The target is a peptidase C39 domain-containing protein from Dermacoccus.

Target sequence: MTEPDQVQGADWEAWRTVGCGVEALHHVLTQADVDVNLNEVLRAALAADGYDDALGWRHRALVEVAAAHGVPGEIVSGLDVDTLTHNGGAVWLVSVTAPEQFACTHLVAPDSRDGRLDVFWPQVHPQFGGRFLADPRWFGPKMTGRGTQFEVSA

Starting nanobody, numbered sequentially along the chain: QVQLQESGGGLVQAGGSLRLSCAASGRTLNDYFIGWFRQAPGKEREFVATVEWSDGIEVYADFVKGRFTLSRDNAKNMVYLQMNSLKPEDTAVYYCGAVPSTAFFPSVDKVDYWGQGTQVTVSS

Folding the sequences together gives this model.
Amino acid sequence: MTEPDQVQGADWEAWRTVGCGVEALHHVLTQADVDVNLNEVLRAALAADGYDDALGWRHRALVEVAAAHGVPGEIVSGLDVDTLTHNGGAVWLVSVTAPEQFACTHLVAPDSRDGRLDVFWPQVHPQFGGRFLADPRWFGPKMTGRGTQFEVSA
Amino acid sequence: QVQLQESGGGLVQAGGSLRLSCAASGRTLNDYFIGWFRQAPGKEREFVATVEWSDGIEVYADFVKGRFTLSRDNAKNMVYLQMNSLKPEDTAVYYCGAVPSTAFFPSVDKVDYWGQGTQVTVSS
């Protein structure tokens, strides 16, 4: 059984340079213990008509892919860093500026002065997996105001 | 314009602690993140932790969470890195670096000024 080109489908290596939304969504799904790889997330997001050359990844498509894996989310406008810190423990897909990209965040230690965002933003720190801890005051100015709150089981 | 000098490196056993110091000087420190980067043998230099000088806003690499802590003494223009629970993979030359506060992230490629580096060696 060999249909090589159809079996390969969309390939992450070809999409890597514009794949920030897919990479961040994959991270959301990983946080929810969904066993899925980047190629699977990419293919699902493209099948949902998720990418536009002018607009990038559509938030609605990313939410639809997550919902299909049992991870419901709600798109939020007017999202600021105070909302992220008020909803500690939630996992967020966050639209960030210049050029528009996506990060996944969650608040660590929400009840202490050490409340930092655990940020997955591979375009900022690609060599080391895009993971870092950030003061909310640093992260806030980078947000566009759009994002998605995901319900992730503890 | 900005001058950085590290000290405090040395040899330490795994599980041990070490405190690095960076003396910063210059008339524009408030325009910078100042902090720590490292380069392990055979690897590229990588971000560890920085603080924005004017506001005290901190950013840490994920791999040091819970083990390394920044602090500073503004009166003495010092930045410190307290390193606890050290592992052999923390062995590296540690550099103090200054990144413009207007940078998107205090990444290695955005560093304007480097110190000379201080060796940290963690034996197993």
């Amino acid at each position: 059984m060999t249909e090589p080109d159809q079996v390969q489908g969309a390939d992450w290596e070809a999409w890597r340079t514009v794949g920030c939304g897919v990479e961040a969504l994959h991270h959301v799904l990983t946080q929810a213990d969904v066993d899925v790889n980047l190629n699977e997330v990419l293919r699902a997001a493209l099948a949902a008509d998720g990418y536009d050359d002018a607009l990038g990844w559509r938030h609605r498509a990313l939410v639809e892919v997550a919902a299909a894996h049992g991870v419901p989310g709600e798109i939020v406008s007017g999202l600021d860093v105070d909302t992220l810190t008020h909803n500690g423990g939630a996992v967020w897909l966050v639209s960030v500026t210049a050029p528009e990209q996506f990060a996944c965040t969650h608040l660590v230690a929400p009840d202490s002065r050490d409340g930092r965002l655990d940020v997955f933003w591979p375009q900022v720190h690609p060599q080391f997996g895009g993971r870092f801890l950030a003061d909310p005051r640093w992260f806030g100015p980078k947000m566009t105001g759009r994002g998605t709150q995901f319900e992730v089981s503890a | 314009q900005v001058q950085l000098q590290e000290s405090g490196g040395g040899l330490v056993q795994a599980g041990g602690s070490l405190r690095l110091s960076c003396a910063a000087s210059g008339r524009t420190l408030n325009d910078y993140f100042i902090g720590w980067f490292r380069q392990a043998p055979g690897k590229e230099r990588e971000f560890v932790a920085t603080v924005e000088w004017s506001d005290g806003i901190e950013v840490y690499a994920d791999f040091v969470k819970g083990r390394f802590t920044l602090s500073r003494d503004n009166a003495k223009n010092m930045v410190y890195l307290q390193m606890n629970s050290l592992k052999p993979e923390d062995t590296a030359v540690y550099y103090c670096g200054a990144v413009p506060s207007t940078a998107f992230f205090p990444s290695v490629d955005k560093v304007d000024y480097w110190g000379q580096g201080t060796q940290v060696t963690v034996s197993s």

All structures and effects described here are computed predictions, plausible but not verified by experiment.

The first mutant is Phe104Met, and its predicted affinity goes down. In the starting binder, Phe104 of CDR3 rests against the target's Thr97, Ala98 and Trp121, while its backbone forms a hydrogen bond with Lys142. Methionine keeps the hydrophobic character but trades a flat, rigid ring for a flexible chain, which may fit less well beside a tryptophan. The mutant cannot be placed reliably on the target, so this explanation rests on the old contacts alone. The starting design remains the parent sequence, from which the next mutant is made.

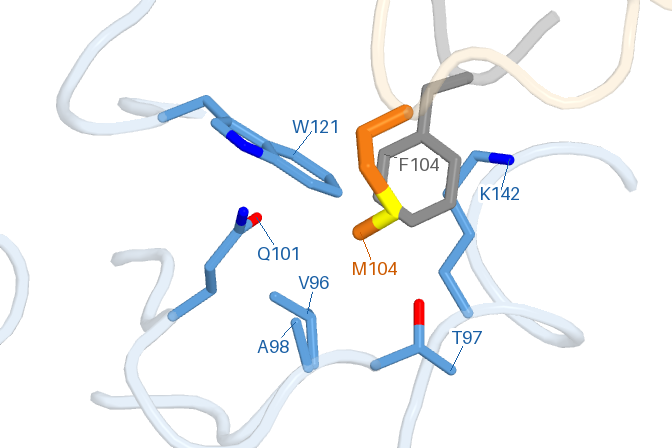
Phe104Met near the target's Thr97, Ala98, Trp121 and Lys142, with the old side chain in gray, the new one in orange and target residues in blue. Each close-up shows one of several predicted models, with close polar atoms joined by dashes; a bond that most other predictions lack is treated as absent in the text.

Ile57Leu appears, in the model, strongly detrimental to binding. The binder's Ile57 lies in CDR2 and presses against Asp135, Arg137 and Trp138, where a target loop runs into a helix. Leucine has the same atoms but branches one carbon farther from the backbone, and with it no dependable binding arrangement emerges. This suggests that the site is sensitive to shape and that hydrophobicity alone is not enough. Isoleucine stays.

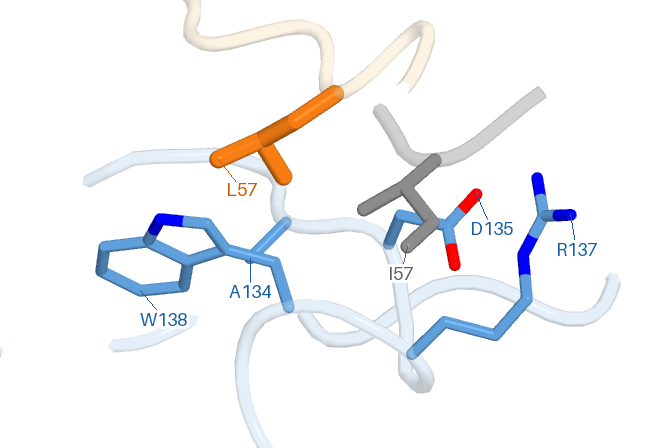
Ile57Leu beside the target's Asp135, Arg137 and Trp138.

Introducing Gly56Phe into the binder lowers its predicted affinity for the target. Gly56, also in CDR2, only grazes the target's Arg137. A ring here could in principle lie against the arginine, but the model finds no convincing complex. Glycine permits backbone angles that other residues resist, so the replacement may strain the loop or simply crowd it. The parent sequence is unchanged.

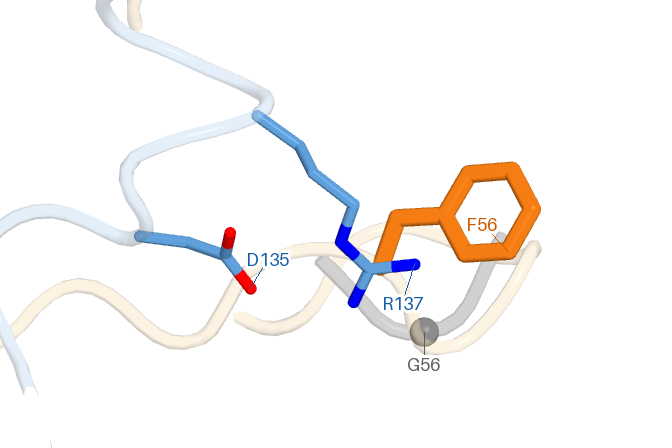
Gly56Phe laid onto the parent's pose, near the target's Asp135 and Arg137.

The binder is changed by Phe105Tyr+Pro106Ala, and a severe impairment of binding is predicted. In CDR3, Phe105 sits among the target's Val124, Phe132 and Trp138, and Pro106 lightly brushes Trp138. The mutant's position on the target is uncertain. Tyrosine would bring a hydroxyl into nonpolar surroundings, and alanine would loosen a backbone that proline holds in shape. Either or both could be responsible, and neither is kept.

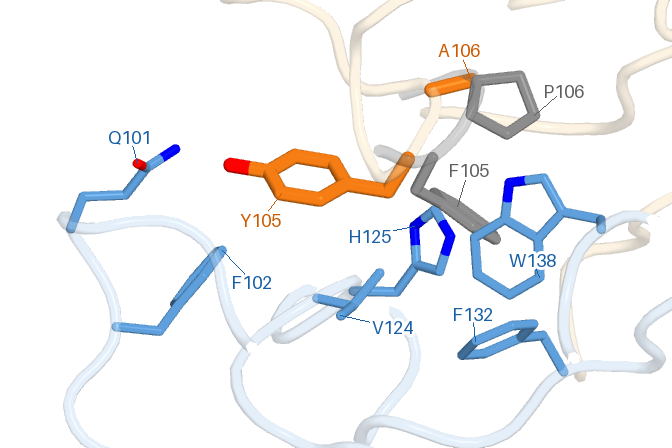
Phe105Tyr+Pro106Ala with the target's Val124, Phe132 and Trp138.

For mutant Phe33Tyr, predicted affinity is sharply down. Phe33 belongs to the binder's CDR1 and leans on the target's Trp138. Tyrosine preserves the ring and adds only a hydroxyl, yet the complex is no longer well defined. There may be no room for the extra oxygen, or no partner to repay the cost of taking it out of water. The parent sequence keeps phenylalanine.

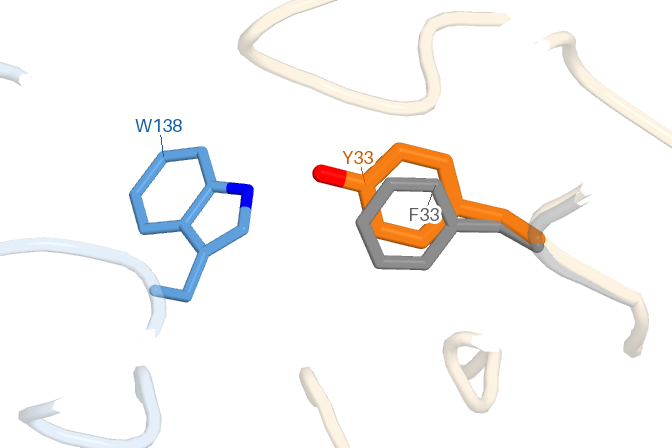
Phe33Tyr laid onto the parent's pose, next to the target's Trp138.

Ile57Glu appears highly unfavorable for predicted binding. The target's nearby Arg137 might seem to invite an acid, but the binder's isoleucine also touches Asp135 and Trp138. Glutamate would put a negative charge near the former and take a nonpolar surface away from the latter. No trustworthy pose is found to check this reasoning, and the replacement is discarded.

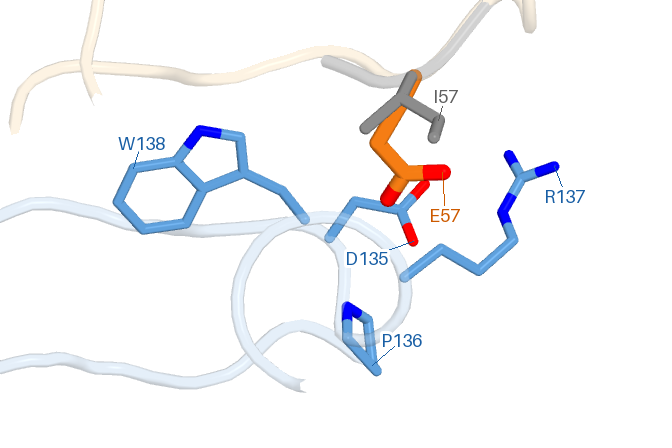
Ile57Glu laid onto the parent's pose, among the target's Asp135, Arg137 and Trp138.

Introducing Ile57Tyr into the binder greatly lowers its expected affinity. Tyrosine offers a broad ring to the same target patch of Asp135, Arg137 and Trp138, but the binder again fails to settle in a clear orientation. With an isomer, an acid and an aromatic all faring poorly, the likeliest reading is that this position needs the compact shape of isoleucine, branched close to the backbone. It remains in the parent sequence.

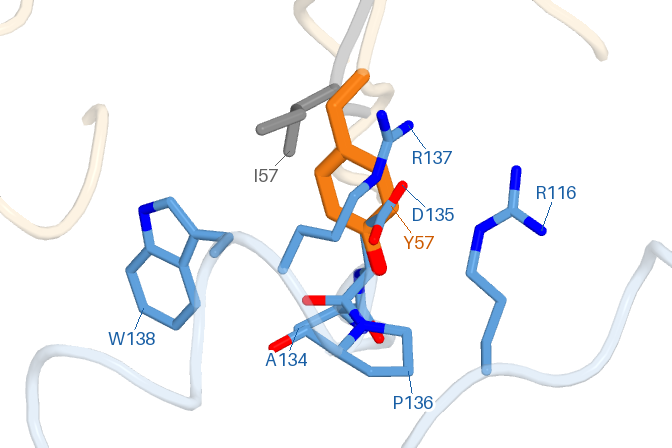
Ile57Tyr laid onto the parent's pose, with the target's Arg116, Asp135, Arg137 and Trp138.

The binder is changed by Phe33Leu, and what follows in the model is a large loss of binding. Leucine is nonpolar, but it is shorter than phenylalanine and has no flat face to offer the target's Trp138. The new contacts cannot be read with confidence, though a gap where the ring used to be is a reasonable guess. Leucine is not carried forward.

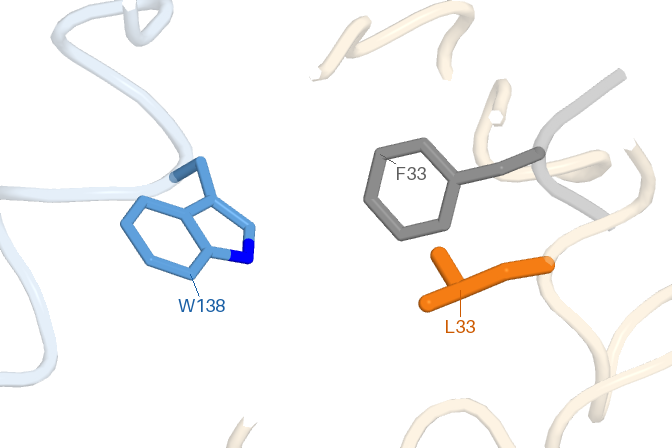
Phe33Leu beside the target's Trp138.

Mutant Phe33Ile comes out with its predicted affinity far down. Isoleucine also removes the ring that meets the target's Trp138, and it too leaves the docking unresolved. Taken together, the replacements at binder position 33 point to a need for an aromatic ring without a polar tip. That ring may also support the neighboring binder loops. The starting design is still the parent sequence.

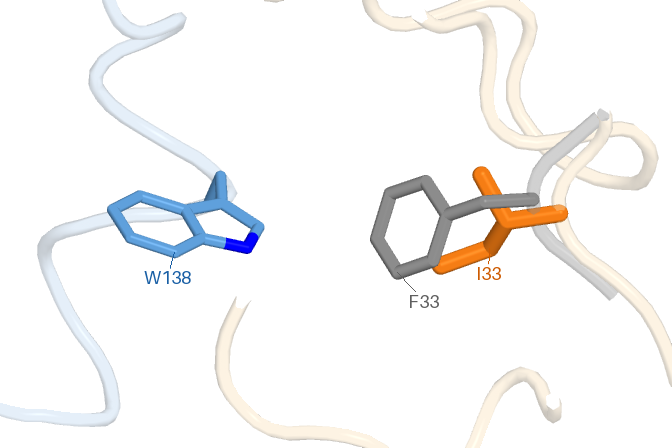
Phe33Ile laid onto the parent's pose, facing the target's Trp138.

Phe104Tyr+Phe105Leu appears beneficial to binding in the model. The binder's Tyr104 retains the contacts with Thr97, Ala98 and Trp121 and the backbone hydrogen bond to Lys142. It adds packing against Pro99 and Lys142, along with hydrogen bonds to the backbone and side chain of Thr97. Tyrosine plausibly suits this spot because the target loop offers polar partners right beside a surface for the ring. Leu105 gives up the contact with Val124, keeps Phe132 and Trp138, and now reaches Trp121 and Phe128, so it is surrounded by target aromatics.

The binder's framework contacts shift as well: Phe47 meets the target's Phe132, Lys65 forms a salt bridge with Asp118, and Glu44 loses its hydrogen bond to Gln127. Because the replacements arrive together, the gain cannot be assigned to either one. Both enter the new parent sequence.

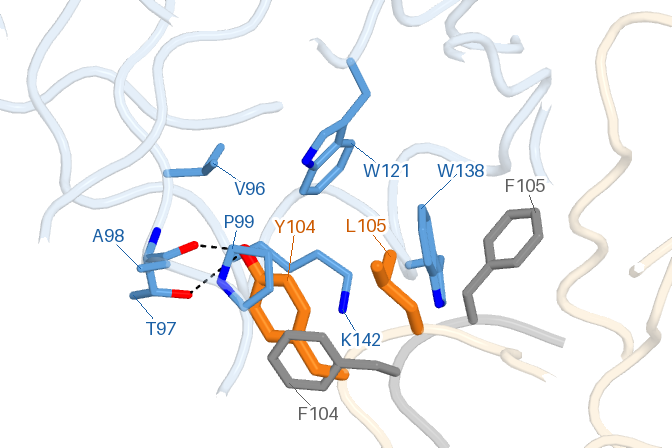
Phe104Tyr+Phe105Leu with the target's Thr97, Pro99, Trp121, Trp138 and Lys142.

Introducing Glu58Trp into the binder greatly raises its predicted affinity for the target. Glu58, in CDR2, makes a salt bridge with the target's Arg116 and a backbone-to-backbone hydrogen bond with Asp135. Tryptophan forfeits the salt bridge but keeps the backbone link, spreads over Arg116, Leu133, Ala134 and Asp135, and adds further hydrogen bonding to Asp135. Elsewhere, the binder's Leu105 loses touch with Phe132. A salt bridge open to water is often worth little, and a large ring that covers the end of a target strand and can also donate a hydrogen bond probably earns more. Trp58 joins the parent sequence.

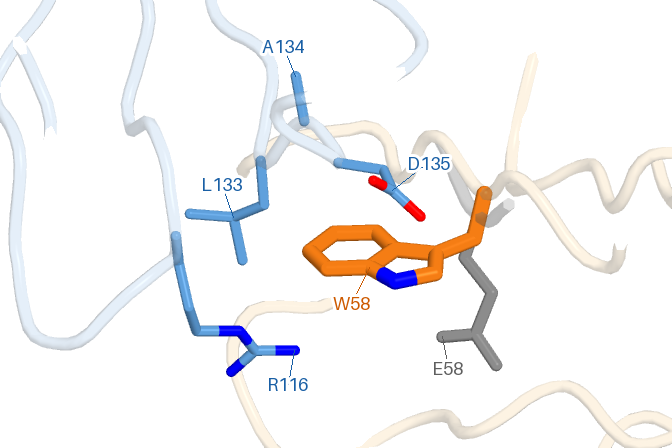
Glu58Trp against the target's Arg116, Leu133, Ala134 and Asp135.

The binder is changed by Asp55Ala+Ser107Asp, with essentially no net effect on predicted binding. Position 55 in CDR2 hydrogen-bonds to the target's Arg137 through its backbone, so alanine maintains the bond. In CDR3, Ser107 touches the target's Phe128, whereas Asp107 has no lasting contact, and the neighboring Pro106 picks up Phe132. These changes may each be minor or may offset one another. Neither replacement is adopted.

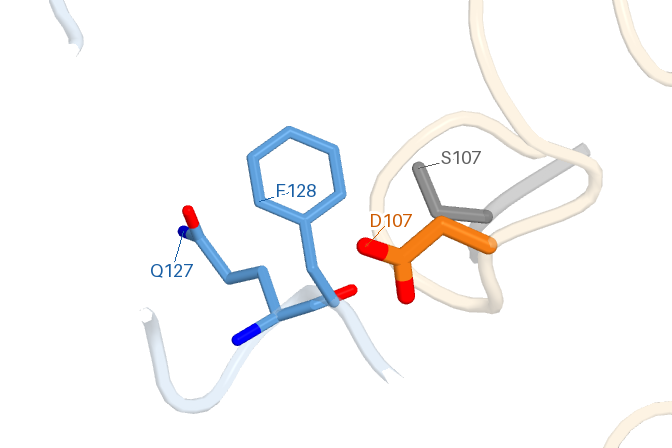
Ser107Asp near the target's Gln127 and Phe128.

With mutant Trp58Met, predicted affinity falls steeply. The binder's Met58 holds on to the backbone-to-backbone hydrogen bond with the target's Asp135, but the packing on Arg116, Leu133, Ala134 and Asp135 disappears, as does the additional hydrogen bonding. Glutamate, tryptophan and methionine all make the same backbone link, so the advantage of tryptophan most likely comes from its broad indole ring. The parent sequence retains Trp58.

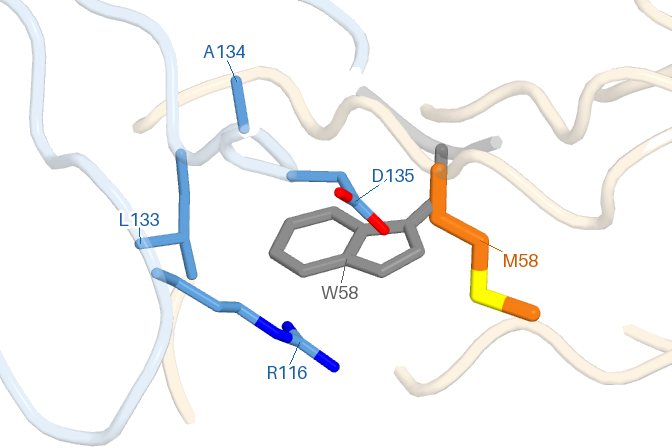
Trp58Met with the target's Arg116, Leu133, Ala134 and Asp135.

Val59Tyr appears very damaging to modelled binding. In the parent sequence, Val59 of CDR2 is tucked against the target's Phe132 and Trp138. Tyrosine is much longer and ends in a polar group, and the mutant yields no credible complex. The space beside these target rings is probably already filled by valine, which is kept.

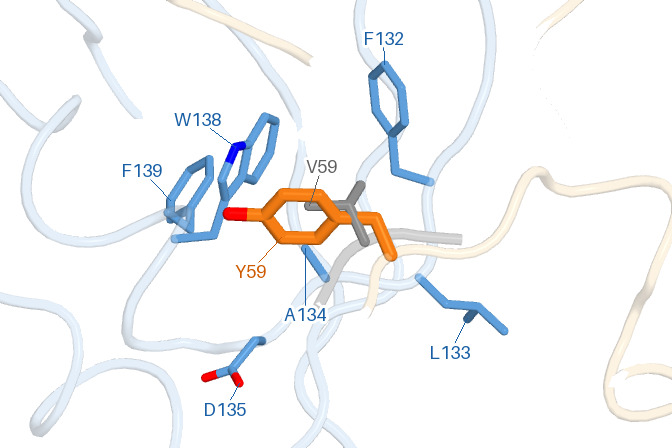
Val59Tyr laid onto the parent's pose, near the target's Phe132 and Trp138.

Introducing Ile57Pro+Tyr104Asp into the binder lowers its computed affinity by a wide margin. Proline restricts the CDR2 backbone where isoleucine meets the target's Asp135, Arg137 and Trp138. Aspartate removes the CDR3 ring that covers Thr97, Ala98, Pro99, Trp121 and Lys142, and is probably too short to reproduce the hydrogen bond to the Thr97 backbone. Any attraction to Lys142 does not rescue the mutant, whose placement is unreliable. The separate effects of the replacements are unknown, and both are dropped.

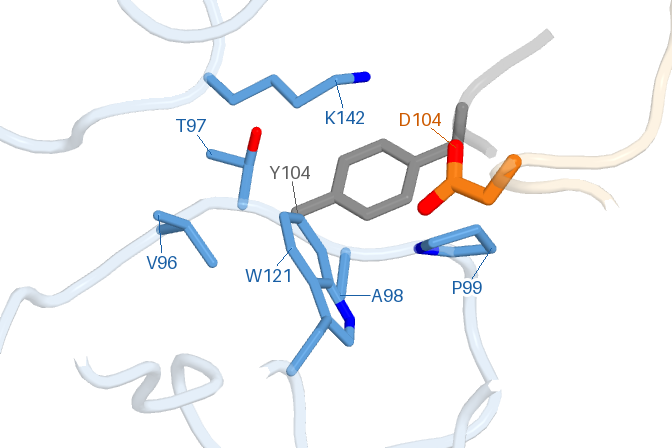
Tyr104Asp among the target's Thr97, Pro99, Trp121 and Lys142.

The binder is changed by Pro106Ala, and the expected consequence is a major impairment of binding. This time the replacement is made alone, in a parent sequence where Pro106 rests on the target's Phe128. Without the proline, the model cannot settle on a pose. So modest a contact hardly accounts for so large a loss, which suggests that proline also shapes CDR3 to present Tyr104 and Leu105. Pro106 is preserved.

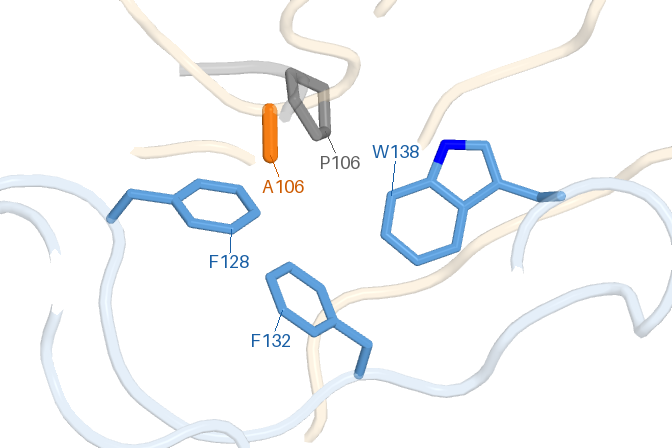
Pro106Ala laid onto the parent's pose, with the target's Phe128, Phe132 and Trp138.

Mutant Ile57Pro+Val59Gly shows a predicted affinity far below that of the parent sequence. The replacements flank the binder's Trp58, and both remove residues that touch the target's Trp138, with Val59 also meeting Phe132. No clear binding mode remains. Proline may distort this stretch of backbone, while glycine may loosen it and leave a cavity, but their shares of the loss cannot be separated. The parent sequence stands.

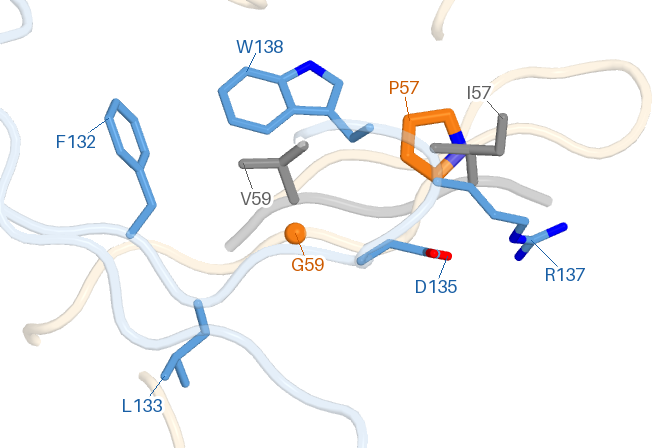
Ile57Pro+Val59Gly laid onto the parent's pose, beside the target's Phe132, Asp135, Arg137 and Trp138.

Asp109Met appears to benefit predicted binding. Asp109, in the binder's CDR3, has no persistent contact with the target, whereas methionine reaches Gln127 and lies against it. At the same time, the binder's Leu105 regains the target's Phe132, and Pro106 contacts it too. A longer, uncharged side chain seems to extend the edge of the interface and may help seat the loop on the aromatic patch. Met109 is carried forward.

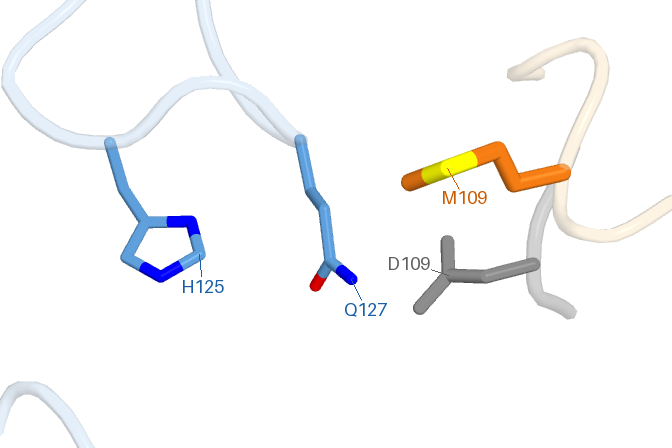
Asp109Met near the target's His125 and Gln127.

This mutant is the best design overall. It differs from the start by Glu58Trp+Phe104Tyr+Phe105Leu+Asp109Met, is predicted to bind far better, and has a confidently modelled interface.

Final sequence: QVQLQESGGGLVQAGGSLRLSCAASGRTLNDYFIGWFRQAPGKEREFVATVEWSDGIWVYADFVKGRFTLSRDNAKNMVYLQMNSLKPEDTAVYYCGAVPSTAYLPSVMKVDYWGQGTQVTVSS

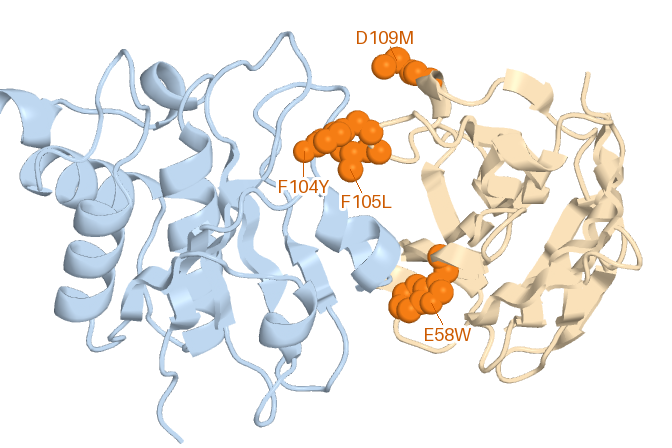
The whole final complex, with the target in pale blue, the binder in pale orange and the side chains that differ from the start as orange spheres.

The predictions favor a binder that closely covers the target's aromatic surface of Trp121, Phe128, Phe132 and Trp138. The binder's Phe33, Ile57, Val59 and Leu105 converge on Trp138, while Phe47, Val59, Leu105 and Pro106 meet Phe132. The preferred side chains are a plain aromatic ring at 33, compact branched ones at 57 and 59, and proline at 106. Tyrosine at 104 and leucine at 105 are favored as a pair, with the tyrosine bonding to the backbone of the target's Thr97.

Along the target's stretch from Arg131 to Arg137, the model favors backbone hydrogen bonds, from the binder's Asp62 to Arg131, Tyr60 to Leu133, Trp58 to Asp135, and Asp55 and Gly56 to Arg137. Tryptophan at 58, covering Leu133, Ala134 and Asp135, gives the largest predicted gain, and methionine at 109 adds a nonpolar contact with Gln127 at the rim.

The predictions argue against bulk at binder positions 56 and 59, a flexible chain in place of the ring at 58 or 104, and loss of the proline at 106. They also discourage replacing Phe33 or Ile57, where even close chemical relatives are expected to weaken binding greatly.